Client: Which surface of the target does this binder cover?

Consultant: A loop near the N-terminus and a neighbouring, largely helical patch of YhcF, a GntR-family transcriptional regulator from Bacillales. All structures and outcomes here are computed, not measured.

Client: The target sequence is: MGIDFKPDKPIYQQIMDLISSEIIRGKRCPGDRLTSVRDYAVEIGVNANTIQRVYQELERIGIVESRRGQGTFITENHNRLHQLREEMKQQYIQSFVSDMQSLGFSLREMIEGIHQYTKKGDDDDQA

The starting 65-residue minibinder, our first baseline, is: MKLTEEDKEYLKADAQDIINIYKSPEIKKMGRVLLKYAENNGKLSPKEREFVKRNYKAIKRFLGI

This is the structural model for those sequences.
């Protein structure tokens, strides 16, 4: 597990994004136990308080749940995890649209471009 | 300029992580200034305040503010 931290957003936020990404990609499943704060901090190479903050924030937004004396677990609330996936999708779409609009492209041009990309992607990916 | 104890704890952790993780000497210096800020209840020397002013946008990004 290696995080290439970028100097353009908070470290704790980048760790939250990593855990969320692993969940929506299926590398972490509902009910899975997270590594202890101390062990994960060693694994990532950050301050334990940074991981404590990460786990607290993930719990606040409903992605993980503390179980007293047992640790922290990914929620089994499938609706919340579906929402997380949709939220991350919308965040990426919003960034894409914002960037394209700053270059002067219309929404219609974006939609057409994506449509054309899927046709080219099929041809290019066949090896 | 008054920091709560929770603010200090998280800011110290952020500063320590910045110092340890990033290779750029300028980014490490930002981390050291932030650490002093957290340890000294938000007080910086005139030289350190000038450094913060020059690097304000970058520091805001590291803190998410």
């Amino acid at each position: 597990m290696g995080i290439d931290f970028k100097p353009d957003k908070p470290i704790y936020q980048q760790i939250m994004d990593l855990i969320s990404s692993e969940i929506i990609r299926g590398k972490r499943c509902p009910g899975d136990r997270l590594t202890s704060v101390r062990d994960y901090a060693v694994e990532i190479g950050v301050n334990a308080n940074t991981i404590q903050r990460v786990y607290q924030e993930l719990e606040r937004i409903g992605i993980v749940e503390s179980r007293r004396g047992q640790g922290t677990f990914i929620t089994e609330n499938h609706n919340r995890l579906h929402q997380l996936r949709e939220e991350m999708k919308q965040q990426y779409i919003q960034s894409f649209v914002s960037d394209m609009q700053s270059l002067g492209f219309s929404l219609r041009e974006m939609i057409e471009g994506i449509h054309q990309y899927t046709k080219k992607g099929d041809d290019d990916d066949q090896a | 300029m008054k920091l709560t104890e929770e603010d200090k704890e998280y800011l110290k952790a952020d500063a320590q992580d910045i110092i340890n993780i990033y290779k750029s000497p300028e980014i490490k210096k930002m981390g050291r200034v932030l650490l002093k800020y957290a340890e000294n209840n938000g007080k910086l020397s005139p030289k350190e305040r000038e450094f913060v002013k020059r690097n304000y946008k970058a520091i805001k990004r590291f803190l998410g503010i």

How does arginine in place of the binder's Asp17 affect binding?

Consultant: Negatively, and by a large predicted margin. In helix 1, Asp17 rests against target Val46 and hydrogen-bonds to Thr50 and the Asn47 backbone. Long, positive arginine probably cannot fit that arrangement, and no reliable complex emerges.

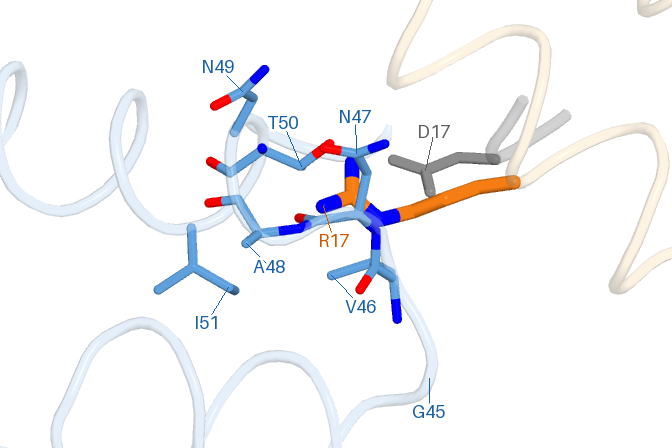
Arginine (orange) in place of Asp17 (gray), overlaid on the earlier pose, with target Val46, Asn47 and Thr50 (blue). Dashes in these pictures mark polar contacts in a single prediction; the description keeps to bonds found in a majority of the models.

Client: Would phenylalanine in place of Tyr22 outcompete the baseline?

Consultant: Yes, it is predicted to, and becomes the baseline. This loop residue loses its hydrogen bond to the target's Lys6 backbone and, in this model, its Ile11 contact, but still lies against Phe5, Lys6 and Pro7. The ring seems to matter more than the hydroxyl.

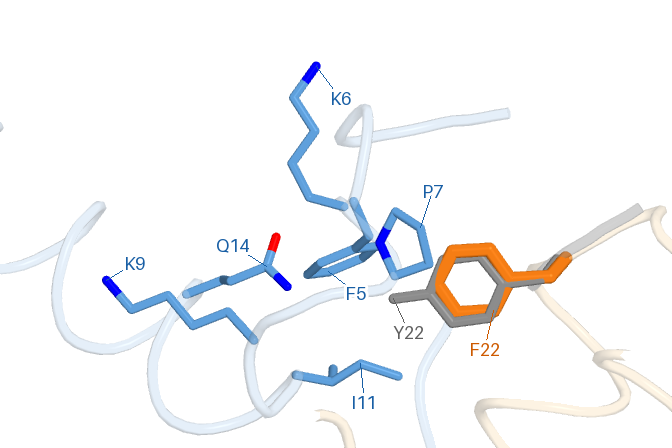
Phenylalanine in place of Tyr22, with target Phe5, Lys6, Pro7 and Ile11.

Client: Does methionine in place of Ala13 retain, exceed or fall short of baseline binding?

Consultant: It is predicted to fall far short. Ala13, in helix 1, nestles against target Asn47 and Asn49. Methionine leaves the binder's placement uncertain, probably for lack of room.

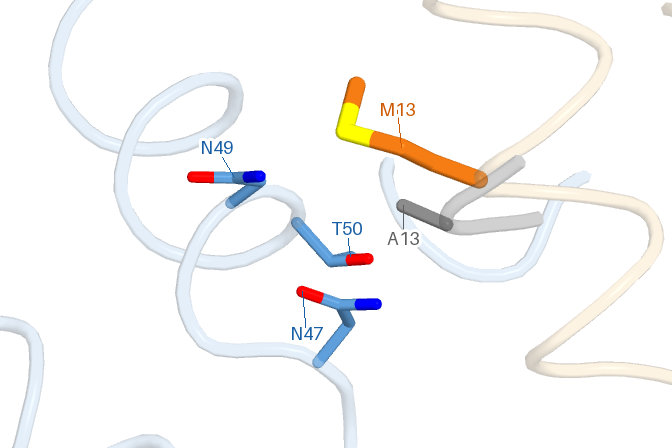
Methionine in place of Ala13, with target Asn47, Asn49 and Thr50.

Client: What's the effect of tyrosine in place of Asp17?

Consultant: Strongly negative, as modelled, with no dependable docking. A bulky ring presumably cannot reproduce aspartate's hydrogen bonds to target Asn47 and Thr50.

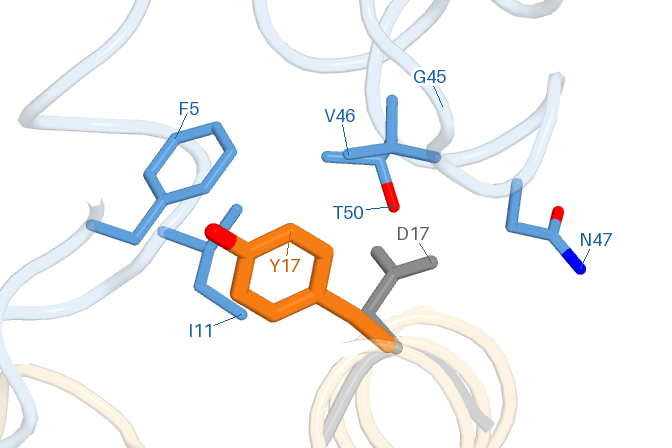
Tyrosine in place of Asp17, overlaid on the earlier pose, with target Val46, Asn47 and Thr50.

Client: Would aspartate in place of Gln16 beat the baseline?

Consultant: Yes, it is expected to, and is carried forward. Both side chains hydrogen-bond from helix 1 to target Asn47. Shorter, charged aspartate may accept that bond while sacrificing less flexibility.

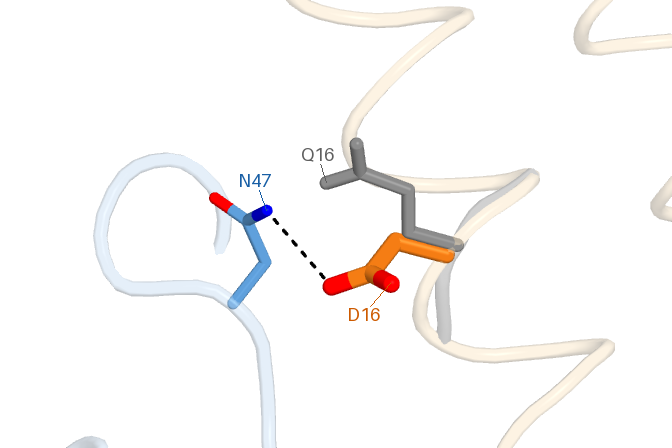
Aspartate in place of Gln16, with target Asn47.

Client: How does leucine in place of Glu9 compare?

Consultant: It exceeds the baseline's predicted binding and is kept. A hydrogen bond from helix 1 to target Asn49 gives way to packing against that residue. Covering this spot may be worth more than a bond that water competes for.

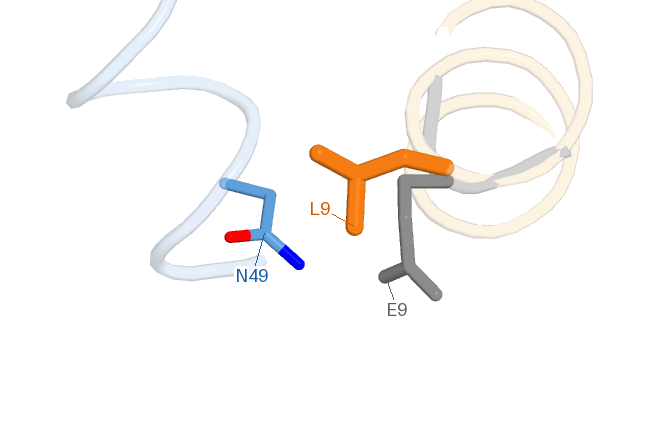
Leucine in place of Glu9, with target Asn49.

Client: What's the effect of tryptophan in place of Tyr10?

Consultant: Neutral, by prediction, so tyrosine stays. Either ring reaches from helix 1 to lie against target Arg53. Tryptophan loses the hydrogen bond to target Gln56 but gains contact with Asn49, perhaps an even trade.

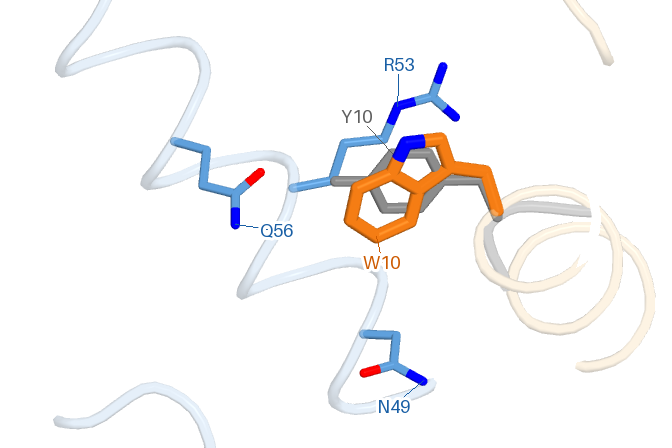
Tryptophan in place of Tyr10, with target Asn49, Arg53 and Gln56.

Client: Would serine in place of Phe22 outcompete the baseline?

Consultant: No, it is predicted to lose heavily. The baseline's ring covers target Phe5, Lys6, Pro7 and Ile11. Small, polar serine makes no lasting contact, and binder Ile21 also loses target Ile11, suggesting the ring supports the whole hydrophobic cluster.

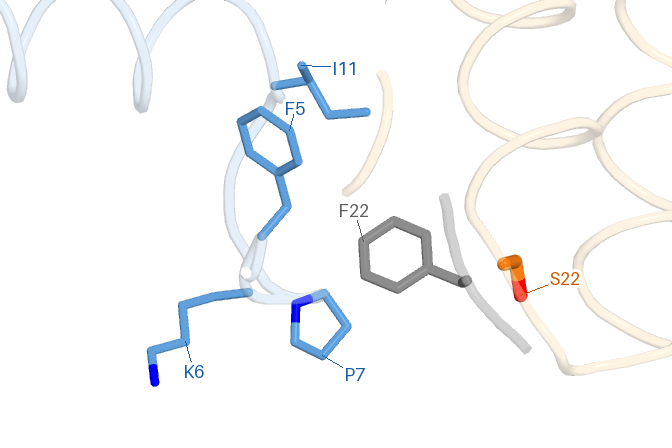
Serine in place of Phe22, with target Phe5, Lys6, Pro7 and Ile11.

Client: Where does methionine in place of Ile21 stand against the baseline?

Consultant: Far short in computed binding. Both residues meet target Phe5 and Ile11 from helix 1, so the contacts don't explain it. Isoleucine's stiffer, branched shape may fit better.

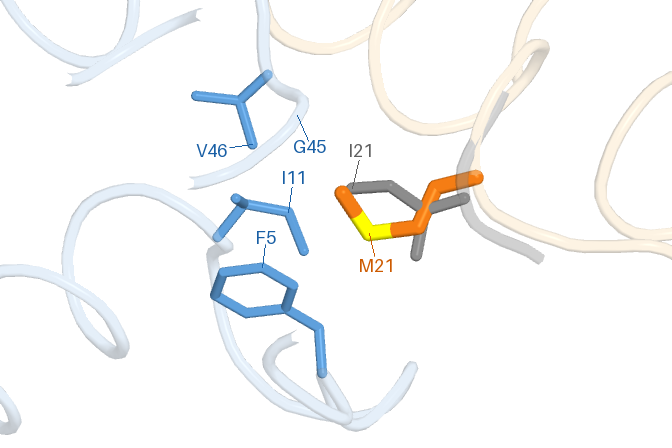
Methionine in place of Ile21, with target Phe5 and Ile11.

Client: What's the effect of glutamine in place of Asp14?

Consultant: Negative, the prediction says. Asp14 forms a salt bridge from helix 1 to target Arg53, whereas neutral glutamine only grazes target Pro10, Ile11, Tyr12 and Thr50. The lost charge pairing is the likely cost.

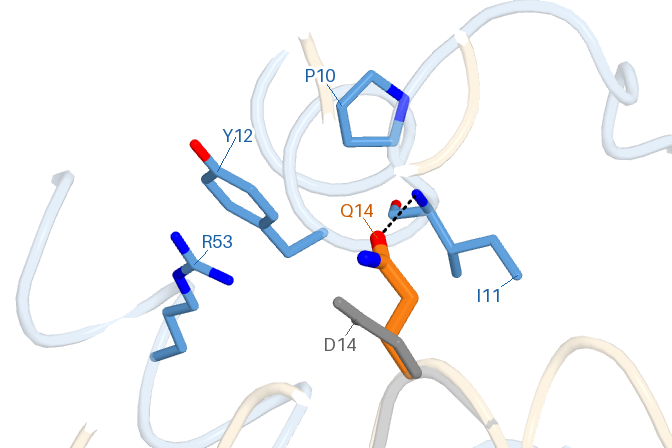
Glutamine in place of Asp14, with target Pro10, Ile11, Tyr12 and Arg53.

Client: Would isoleucine in place of Ala13 beat the baseline?

Consultant: No, it is expected to lose badly. It still touches target Asn47 and Asn49, but binder Leu9 loses target Asn49, and binder Tyr10 its bond to target Gln56. The extra bulk may lever the helix away.

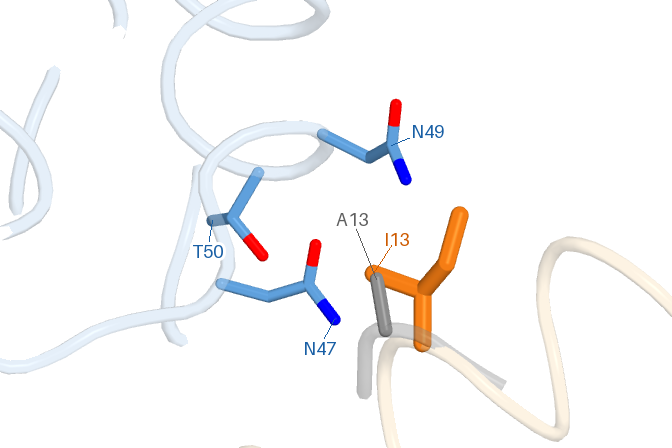
Isoleucine in place of Ala13, with target Asn47, Asn49 and Thr50.

Client: How does methionine in place of Ala13 measure up on the current baseline?

Consultant: Predicted binding again falls far short, with no trustworthy arrangement of the pair. The intervening changes apparently make no more room beside target Asn47 and Asn49.

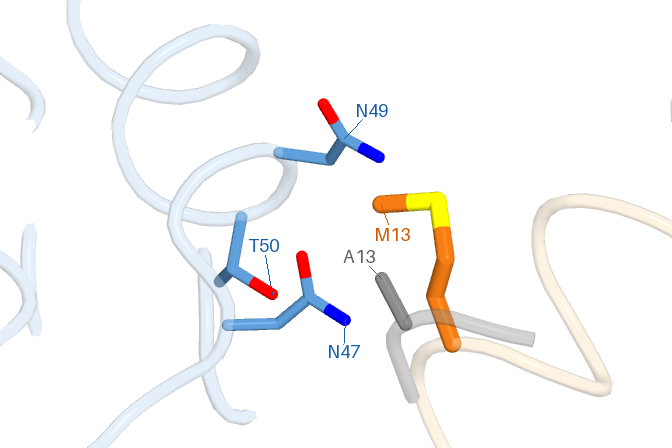
Methionine in place of Ala13, with target Asn47, Asn49 and Thr50.

Client: What's the effect of leucine in place of Gly64?

Consultant: Strongly negative, as computed. This loop glycine brushes target Pro10, while leucine finds no stable contact. Binder Ile27 gains target Pro7 and binder Ile21 loses target Ile11. Glycine may allow a backbone shape that leucine disfavours.

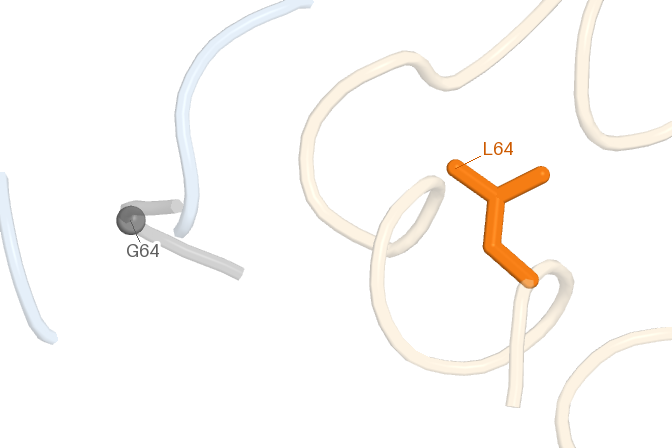
Leucine in place of Gly64, with the old binder overlaid on the new pose and no target residue close enough to draw.

Client: Would tyrosine in place of Phe62 outcompete the baseline?

Consultant: No, it is predicted to lose. This helix 3 ring moves from target Pro7 to Pro10. Binder Ile27 picks up Pro7 and binder Arg61 hydrogen-bonds to the target's Asp8 backbone, but binder Ile21 loses target Ile11. The rearrangement seems to cost more than it gains.

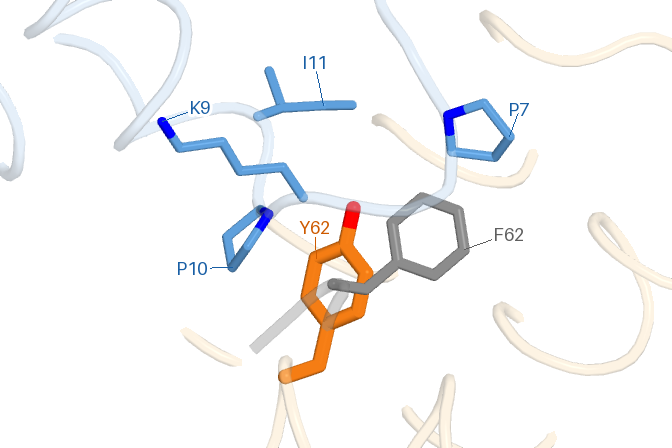
Tyrosine in place of Phe62, with the old binder overlaid on the new pose, beside target Pro7 and Pro10.

Client: Does histidine in place of Asp17 retain, exceed or fall short of baseline binding?

Consultant: It falls far short in the prediction, with no convincing placement. Aspartate sits against target Ile11 and Val46 while bonding to Asn47 and Thr50. Like arginine and tyrosine, histidine is larger and lacks the carboxylate this site seems to need.

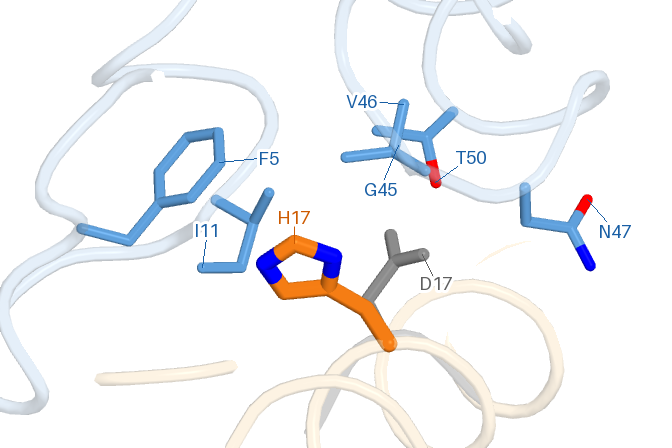
Histidine in place of Asp17, overlaid on the earlier pose, with target Ile11, Val46, Asn47 and Thr50.

Client: What's the effect of histidine in place of Leu63?

Consultant: Strongly negative, as modelled. Leu63, in helix 3, only skims target Pro10, and histidine holds no contact. Binder Ile21 and Arg61 lose target Ile11 and Asp8 respectively, while binder Ile27 gains target Pro7. Leucine may help indirectly, by supporting the binder's fold.

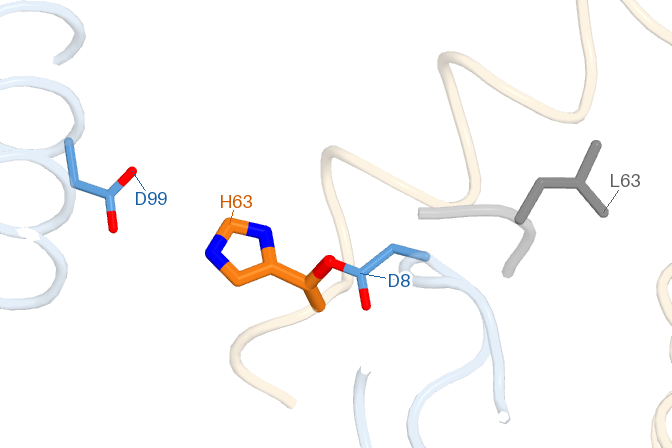
Histidine in place of Leu63, with the old binder overlaid on the new pose, beside target Asp8 and Asp99.

Client: Would tyrosine in place of Asp16 beat the baseline?

Consultant: No, this variant is expected to lose. The hydrogen bond to target Asn47 becomes a glancing touch, probably because the ring carries its hydroxyl too far out.

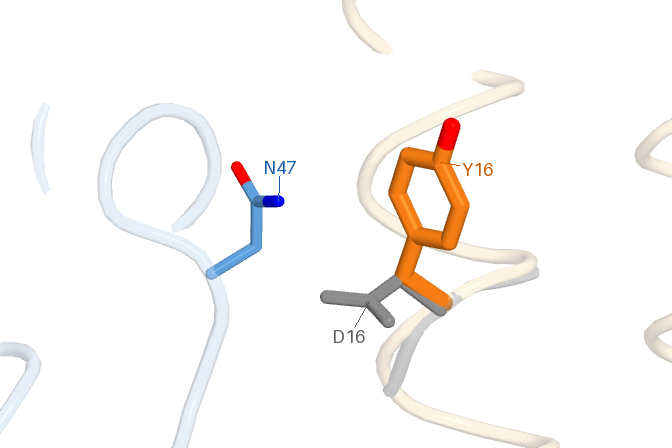
Tyrosine in place of Asp16, with target Asn47.

Client: How does serine in place of Ala13 compare?

Consultant: It roughly retains predicted binding, so alanine stays. Serine keeps contact with target Asn47, though not Asn49, and seems small enough for a space that isoleucine and methionine crowd.

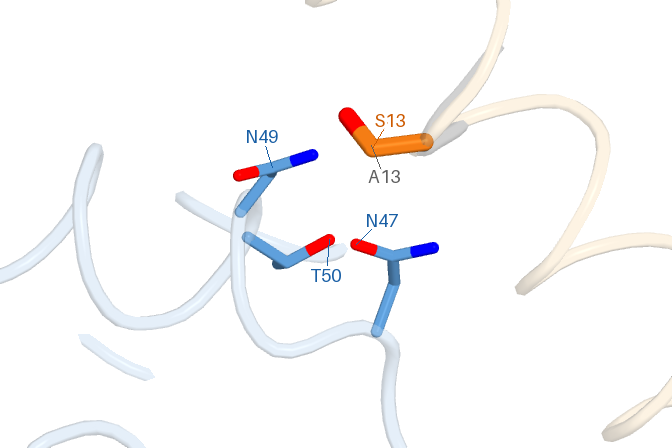
Serine in place of Ala13, with target Asn47, Asn49 and Thr50.

Client: Which design comes out best overall?

Consultant: The variant with leucine in place of Glu9, aspartate in place of Gln16 and phenylalanine in place of Tyr22. It is predicted to bind far better than the start, with a confidently modelled interface.

Its sequence is: MKLTEEDKLYLKADADDIINIFKSPEIKKMGRVLLKYAENNGKLSPKEREFVKRNYKAIKRFLGI

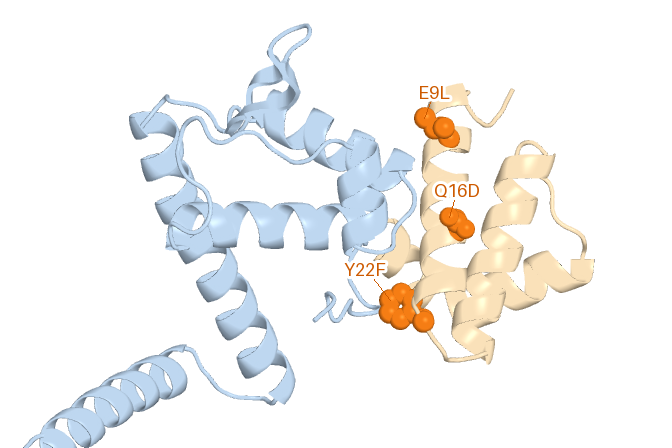
The final complex, with the target pale blue, the binder pale orange and the changed side chains as orange spheres.

Client: So what does this target want from a binder?

Consultant: Along binder helix 1, the predictions favor short acidic side chains: Asp17 for target Thr50 and the Asn47 backbone, Asp16 for Asn47, and Asp14 for Arg53. They also favor leucine at binder position 9, tyrosine or tryptophan at 10, and alanine or serine at 13.

Against the target's Phe5, Pro7 and Ile11, they favor a hydrophobic cluster of binder Ile21, Phe22 and Phe62, with phenylalanine preferred over tyrosine. Nearby, binder Arg61 rests on target Asp8.

They argue against bulk at binder positions 13 and 17, neutralizing 14, tyrosine at 16, methionine at 21 and serine at 22. They also favor leaving the binder's Leu63 and Gly64 alone, although both scarcely reach the target.